User: The target is a surface antigen domain-containing protein from Oceanospirillales: MMVSKLPANLLVVGVFSLTLSACSSVPSRSVSTPLYKMLTEQDTNLADDAARYALENLKTGTQLGWHNPESGNSGKVTPTATWFVEERDQYCRSYEEVIRIGKREQRYNDIACRNERGVWVSASS

The starting design is a nanobody, numbered sequentially rather than by an antibody scheme: DVQLVESGGGLVQPGGSLRLSCAASESISSYYFMAWYRQGPGEQRELVAVITSGGYRHYADSVKGRFTISRDNAKNMVYLLMSNLRPEDTAVYYCNRVGRGPWGQGTQVTVSS

Structure prediction before any mutation:
């Protein structure tokens, strides 16, 4: 992901199978942690490199995958559209990103724009 | 996190029109992009339209000339005016600040003769 990285290794993934009857706050245990927050630092670097390469070099619809043999995690990036934004004098691309950890898979949709230095920066950063 | 509530969907015949609305729980003026996405039955979610805070617009090829996105930063609203609807426009429509979510429940648009 080309956005601001979350802190490396969200080591505590709270999957609470128990109902807490006395908790003072509403638990968020029914909402699973987004997979991008579970990526290792090396996963995130591979994903960011894949995204920047794909946005710079690949035609719309062409997919680029990454795989981290240390973690076993993987992902894919597919540019989906390209347009020029006159108000900032820059090209932007929409893209799909898939993150896979074990049997879990999540899809994200983002937009990135190419800045003056030739770097693709996510619009959501 | 911003909460987004989509509305305005419904059942309409081919050639019909609908106006979708998206109400945001907080100011959207700092969000450079606001967008509409859609997801049809058995399909992946796709970008439909995007609008910048400056009013610049981009549309998917499949909807150019038929759909119009707009935003009202003062009212924290985003709109999608859909004209000349076709069966392939049938989908759940979502608005989003672009990126990581969260997504609202969406609003169902069904185009059927």

How does it sit on the target?

Reply: It lies across several strands and their neighbouring loops. Every structure and outcome here is computed, with no binding measurement behind it.

In the binder's CDR1, Tyr32 hydrogen-bonds to target Glu87, while Phe33 covers target Ile111, Cys113 and Ala123. In CDR2, Val50 and His58 meet target Trp83, Thr52 bonds to target Glu87, and Tyr56 bonds to the backbone of target Phe84. In CDR3, Gly99 pairs backbones with target Asn109, and Arg100 reaches target Met1 and the helix residue Tyr36. Framework residues Tyr37 and Gln44 rest against target Asn109 and Arg107, respectively.

User: With that as the baseline, what does Y56L/R100K do?

Reply: It is predicted to weaken binding greatly. Leucine lacks the hydroxyl that binder Tyr56 offers the target backbone, and lysine lacks the flat guanidinium of binder Arg100. The mutant cannot be placed reliably, so neither replacement can be singled out.

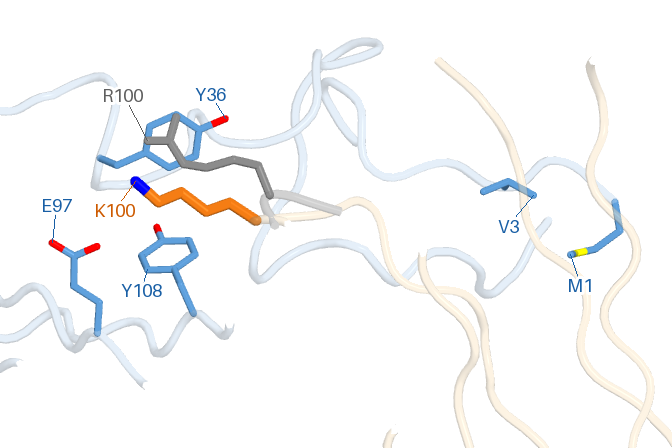
R100K near target Met1, Tyr36 and Glu97, with the old side chain gray, the new one orange and target residues blue. Throughout, dashed lines are the polar contacts of just the one model drawn; the text counts only contacts that most of the models share.

User: What about V50F/G99V?

Reply: Computed binding goes down sharply, and the model finds no trustworthy complex. Phenylalanine may crowd the space beside target Trp83 and Ile111, or branched valine may disturb the backbone bond to target Asn109.

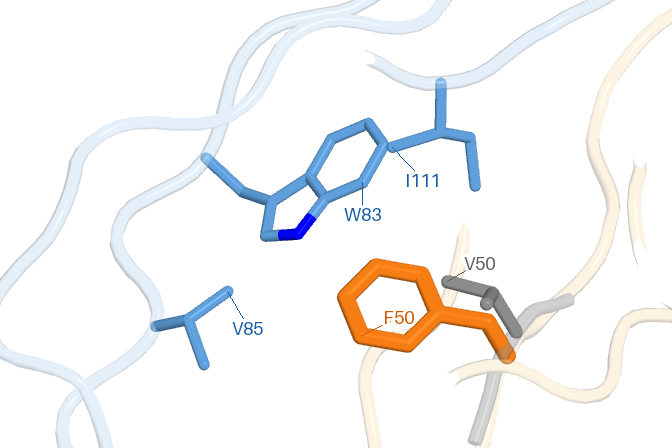
V50F with target Trp83, Val85 and Ile111.

User: And Y32L/V50Y?

Reply: This mutant is far inferior by the score. Leucine cannot reproduce binder Tyr32's hydrogen bond to target Glu87, and position 50 again receives a bulky ring. Either could matter, but the binding geometry is too uncertain to tell.

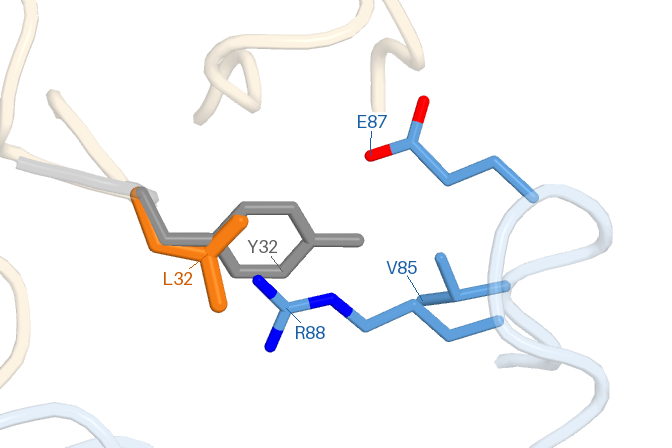
Y32L laid onto the earlier design's pose, with target Val85, Glu87 and Arg88.

User: How does G99A fare?

Reply: Computed binding is essentially unchanged, so the baseline stays. Glycine's backbone bond to target Asn109 gives way to glancing contacts with target Asn109, Asp110 and Ser124. A methyl group seems tolerable here without adding anything.

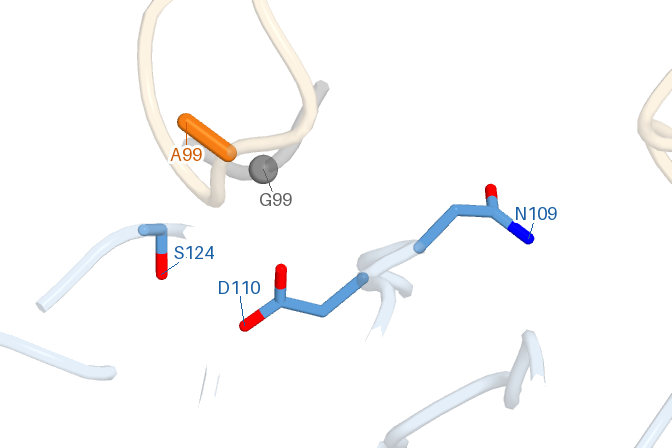
G99A beside target Asn109, Asp110 and Ser124.

User: What happens with G99H/R100I?

Reply: The pair is expected to hurt badly. Binder His99 leans on target Ser124 and lacks the backbone bond to target Asn109, while binder Ile100 keeps target Tyr36 but loses Met1. Disrupted backbone pairing may contribute, though alanine gives up that bond at no apparent cost.

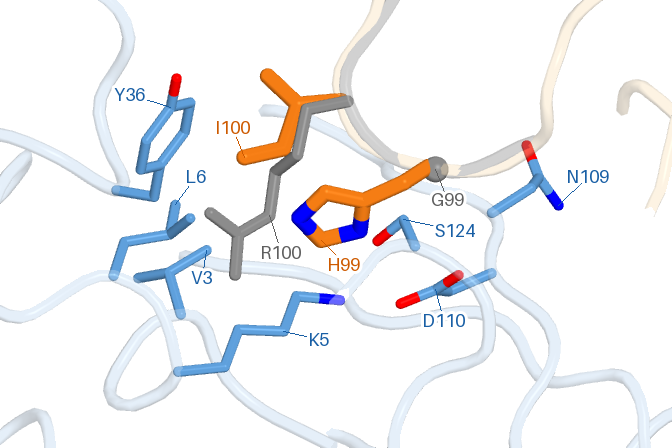
G99H/R100I with target Tyr36, Asn109, Asp110 and Ser124.

User: And R100L alone?

Reply: Predicted affinity holds about level, and the replacement is not kept. Leucine stays against target Tyr36 and trades target Met1 for Tyr108. This suggests that position 100 can do without a positive charge if it still packs against the aromatic rings.

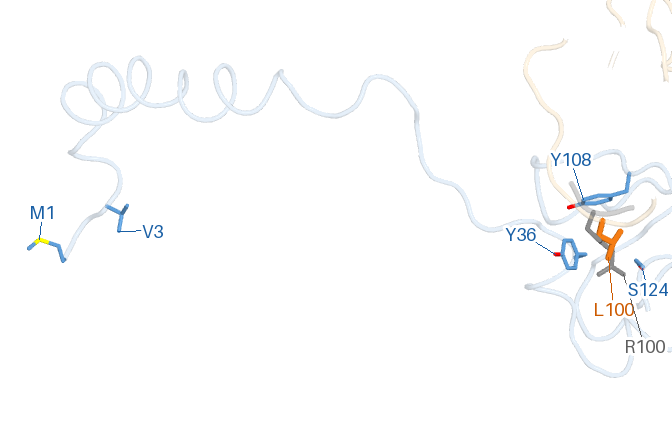
R100L near target Met1, Tyr36 and Tyr108.

User: What does V50N/Y56S give?

Reply: It is predicted to strengthen binding and becomes the baseline. Binder Asn50 keeps target Ile111 but lets go of Trp83. Binder Ser56 gives up tyrosine's contacts with target Phe84, Val85 and Glu86, and hydrogen-bonds to target Glu87, whose carboxylate suits a hydroxyl donor.

In the framework, Arg45 gains a backbone hydrogen bond to target Asn109, and Leu47 meets target Ile111. Less bulk in CDR2 may let the nanobody settle closer, but the replacements' contributions cannot be separated.

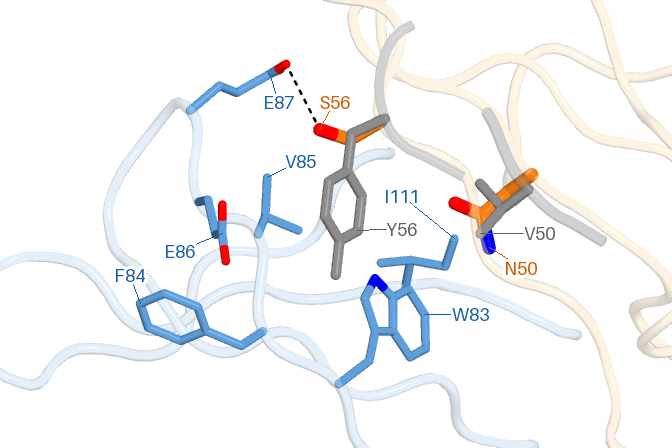
V50N/Y56S with target Trp83, Phe84, Glu87 and Ile111.

User: From there, what about Y32K/H58L?

Reply: Affinity is expected to be much reduced, with no dependable placement. Binder Tyr32 normally lies against target Glu87 and Arg88, and binder His58 against target Trp83. Both rings disappear, and the target arginine may also repel the new lysine.

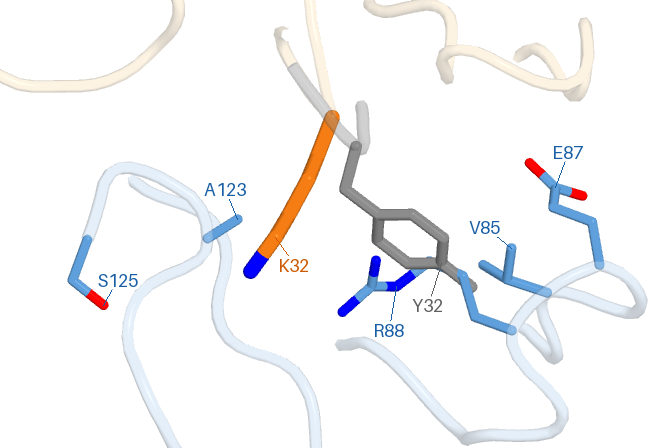
Y32K near target Val85, Glu87 and Arg88.

User: How about F33T?

Reply: Computed binding drops steeply. Threonine hydrogen-bonds to the backbone of target Ala123 but cannot cover the nonpolar patch around target Ile111 and Cys113 as phenylalanine does. The nanobody shifts, bringing its Trp103 against target Asn109 while its Tyr32 loses target Glu87 and Arg88. The new polar bond appears a poor exchange for buried surface.

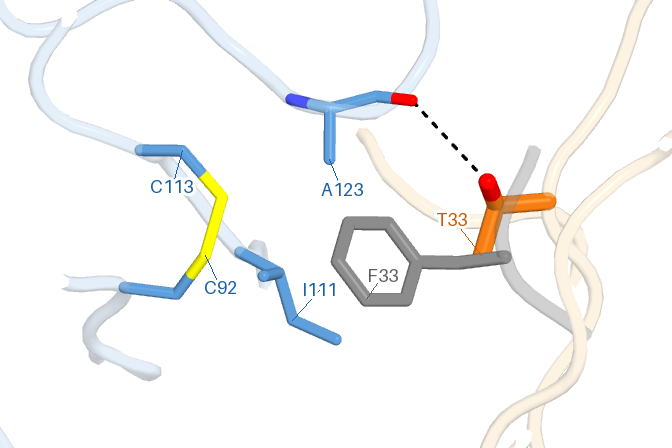
F33T with target Cys92, Ile111, Cys113 and Ala123.

User: And F33V/N50H?

Reply: That is expected to hurt severely. Valine is hydrophobic but has less reach than binder Phe33, and histidine adds bulk where binder Asn50 meets target Ile111. With no credible complex, an underfilled patch and crowding both remain guesses.

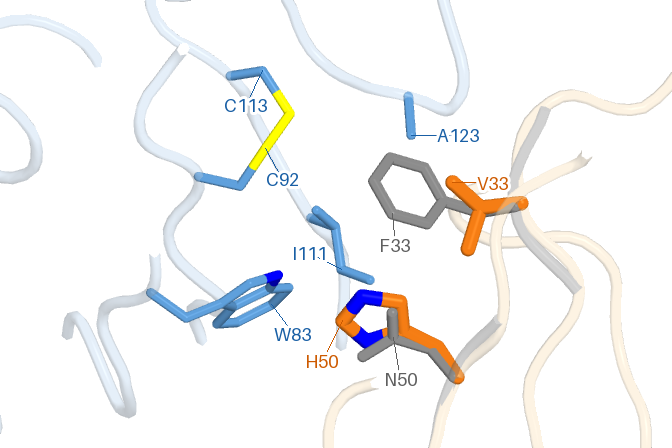
F33V/N50H laid onto the earlier design's pose, with target Trp83, Ile111 and Cys113.

User: What comes of V98T/R100Y?

Reply: It is superior by the score, and both replacements carry forward. In the outgoing baseline, binder Arg100 touches target Tyr36 and Tyr108 and forms a salt bridge with target Glu97. Tyrosine keeps those aromatic neighbours, adds target Asp110, and hydrogen-bonds to target Tyr95 and Glu97. A ring with a polar tip plausibly suits this mixed surface.

Binder Thr98 only grazes target Asp110 and Ser124, whereas valine rests on Asp110 and Ile111. As the pose adjusts, binder Phe33 reaches target Cys92 and binder Gly99 makes a backbone bond to target Asp110. Either replacement could contribute to the gain.

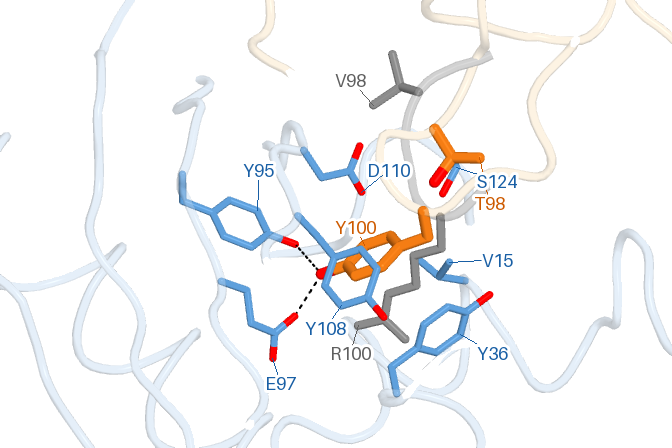
V98T/R100Y with the old binder laid onto the new pose, showing target Tyr36, Tyr95, Glu97, Tyr108 and Asp110.

User: What about G99Q/P102T?

Reply: Computed binding goes down a long way. Binder Gln99 lies along target Tyr108 and bonds to the backbone of target Asn109 and Asp110, but the nanobody moves. Its Tyr37 loses a hydrogen bond to target Asn109, and its Tyr100 loses that to target Tyr95. Position 102 has no lasting contact before or after, though removing proline could loosen the loop. Local gains can evidently come with losses elsewhere.

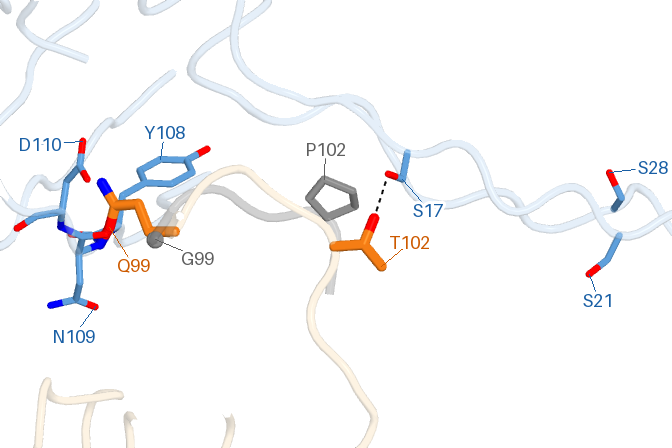
G99Q/P102T near target Tyr108, Asn109 and Asp110.

User: And H58L by itself?

Reply: It is predicted to weaken binding drastically, leaving the docking unresolved. Binder His58 sits against target Trp83, and leucine probably cannot mimic that ring contact. This replacement might therefore be enough to explain Y32K/H58L, although the baseline differs.

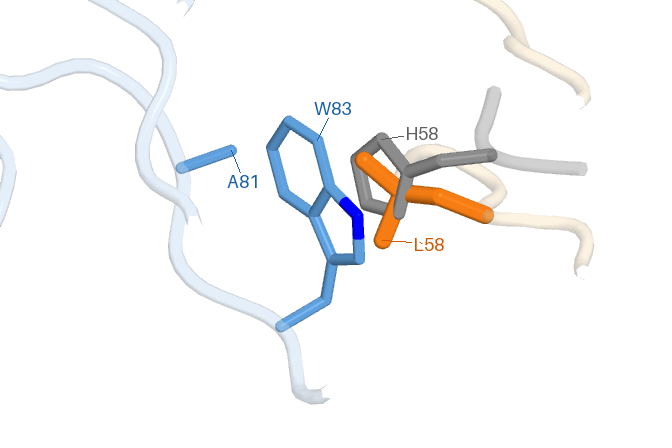
H58L beside target Ala81 and Trp83.

User: What does S53D do?

Reply: It is expected to enhance affinity and joins the baseline. Binder Ser53 has no consistent partner, whereas aspartate forms a salt bridge with target Arg88, apparently outweighing the like charge of nearby target Glu87. The pose also changes: binder Tyr32 leaves target Glu87, hydrogen-bonds to target Gln90 and meets target Cys113. That rearrangement may supply part of the benefit.

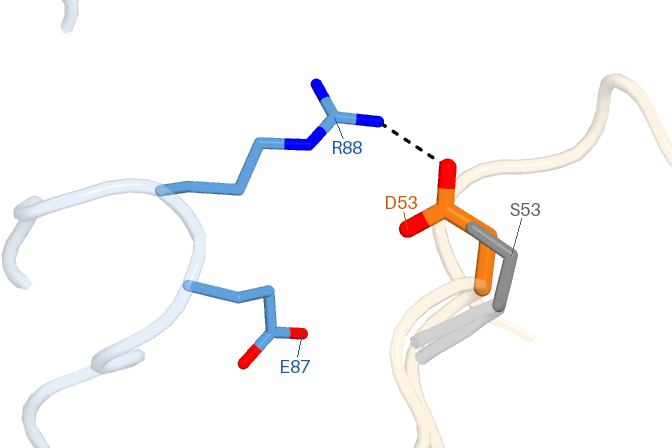
S53D with target Glu87 and Arg88.

User: How does F33P/Y100M compare?

Reply: By the score it is greatly inferior, and no reliable arrangement emerges. Proline removes the ring that now spans target Trp83, Cys92, Ile111, Cys113 and Ala123, and may distort the binder's backbone. Methionine cannot replace tyrosine's hydrogen bonds to target Tyr95 and Glu97.

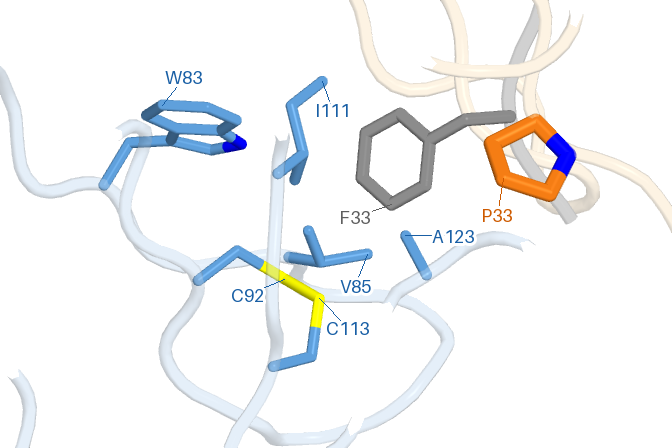
F33P laid onto the earlier design's pose, with target Trp83, Cys92, Ile111 and Cys113.

User: And F33G?

Reply: Computed binding falls heavily, and the nanobody's position becomes uncertain. Glycine has no side chain to cover the target's hydrophobic patch and adds flexibility. Together with F33T, this points to binder Phe33 as an anchor.

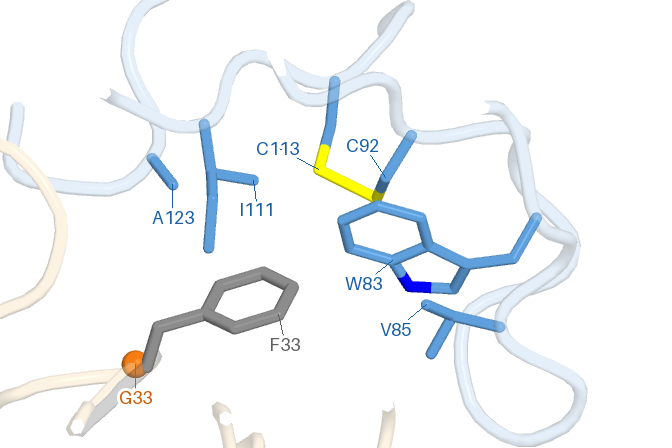
F33G laid onto the earlier design's pose, with target Trp83, Ile111, Cys113 and Ala123.

User: What happens with D53Y/Y100N?

Reply: The combination is expected to reduce affinity substantially. Binder Tyr53 loses the salt bridge to target Arg88 and finds no stable substitute. Binder Asn100 pairs backbones with target Asn109 but abandons the target's tyrosines and Glu97. In the altered pose, binder Tyr32 also loses target Gln90 and Cys113, so the damage probably has several sources.

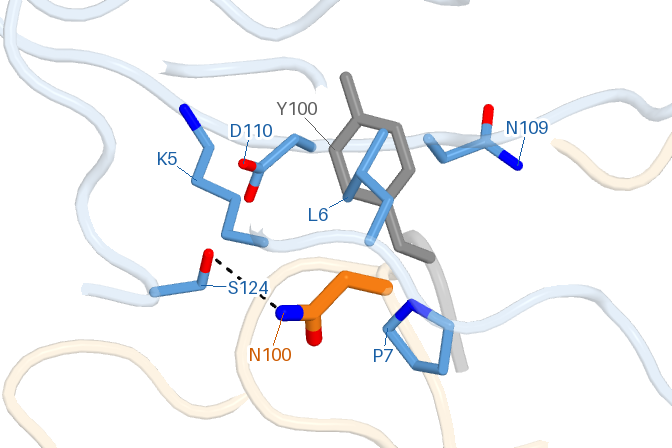
Y100N with the old binder laid onto the new pose, showing target Asn109, Asp110 and Ser124.

User: What about Y32L/Y100R?

Reply: Much weaker binding is predicted. Binder Leu32 touches target Arg88 and Ala123 but lacks the hydrogen bond to target Gln90. Binder Arg100 keeps target Tyr36 and forms salt bridges with target Glu97 and Asp110, yet loses target Met1, Tyr95 and Tyr108. Charge pairing seemingly cannot repay the combined loss of the binder's tyrosines.

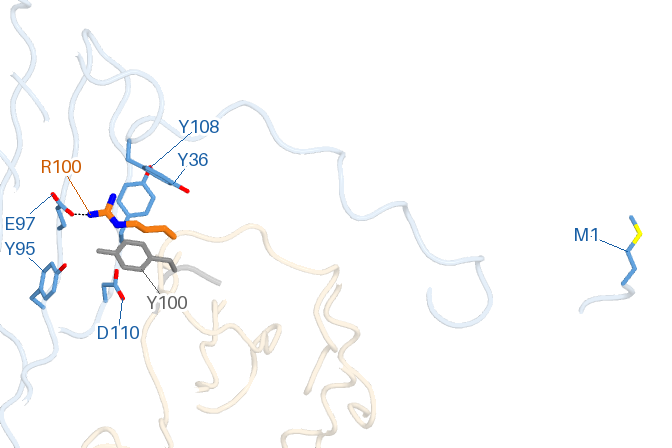
Y100R among target Tyr36, Tyr95, Glu97, Tyr108 and Asp110.

User: And S56D/Y100D?

Reply: This mutant is expected to hurt a great deal. It puts negative charges where binder Ser56 bonds to target Glu87 and binder Tyr100 to target Glu97. Repulsion and lost ring packing are plausible causes, though there is no convincing complex to confirm them.

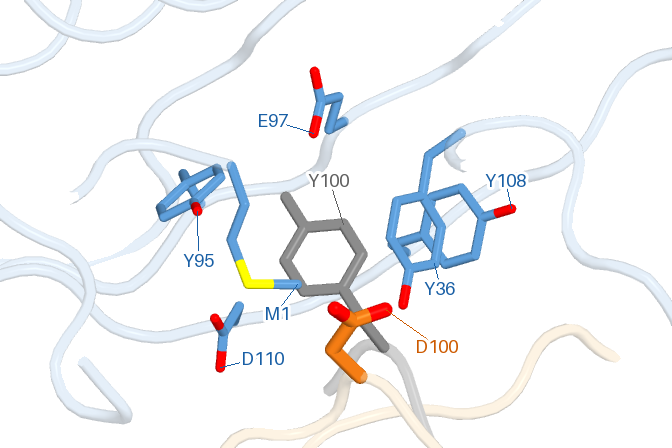
Y100D laid onto the earlier design's pose, with target Tyr95, Glu97 and Asp110.

User: Which design comes out best overall?

Reply: The one carrying V50N/S53D/Y56S/V98T/R100Y, with a confidently modelled interface and predicted binding far above the start: DVQLVESGGGLVQPGGSLRLSCAASESISSYYFMAWYRQGPGEQRELVANITDGGSRHYADSVKGRFTISRDNAKNMVYLLMSNLRPEDTAVYYCNRTGYGPWGQGTQVTVSS

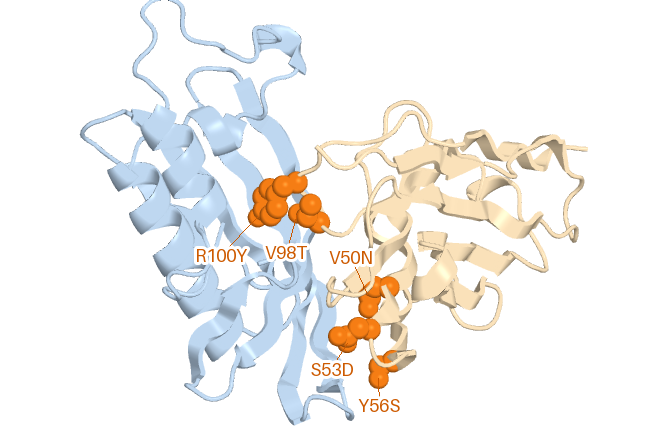
The whole final complex, with the target pale blue, the binder pale orange and side chains that differ from the start as orange spheres.

User: What does this target want from a binder?

Reply: The predictions favor aromatic anchors: binder Phe33 on the hydrophobic patch around target Ile111 and Cys113, and binder His58 against target Trp83. They also favor rings that can hydrogen-bond, with binder Tyr32 reaching target Gln90 and binder Tyr100 reaching target Tyr95 and Glu97, although the evidence for these tyrosines comes from paired replacements.

In CDR2, they favor compact polar side chains: Asn50 beside target Ile111, the Thr52 and Ser56 hydroxyls toward target Glu87, and Asp53 opposite target Arg88. In CDR3, a small residue at 99 appears best beside target Asn109 and Asp110, a strand that the framework also grips.

They argue against shrinking binder Phe33 or putting leucine at 58. Less directly, they also disfavor rings at 50, bulk at 99, and acidic residues at 56 and 100, where the target already presents glutamates.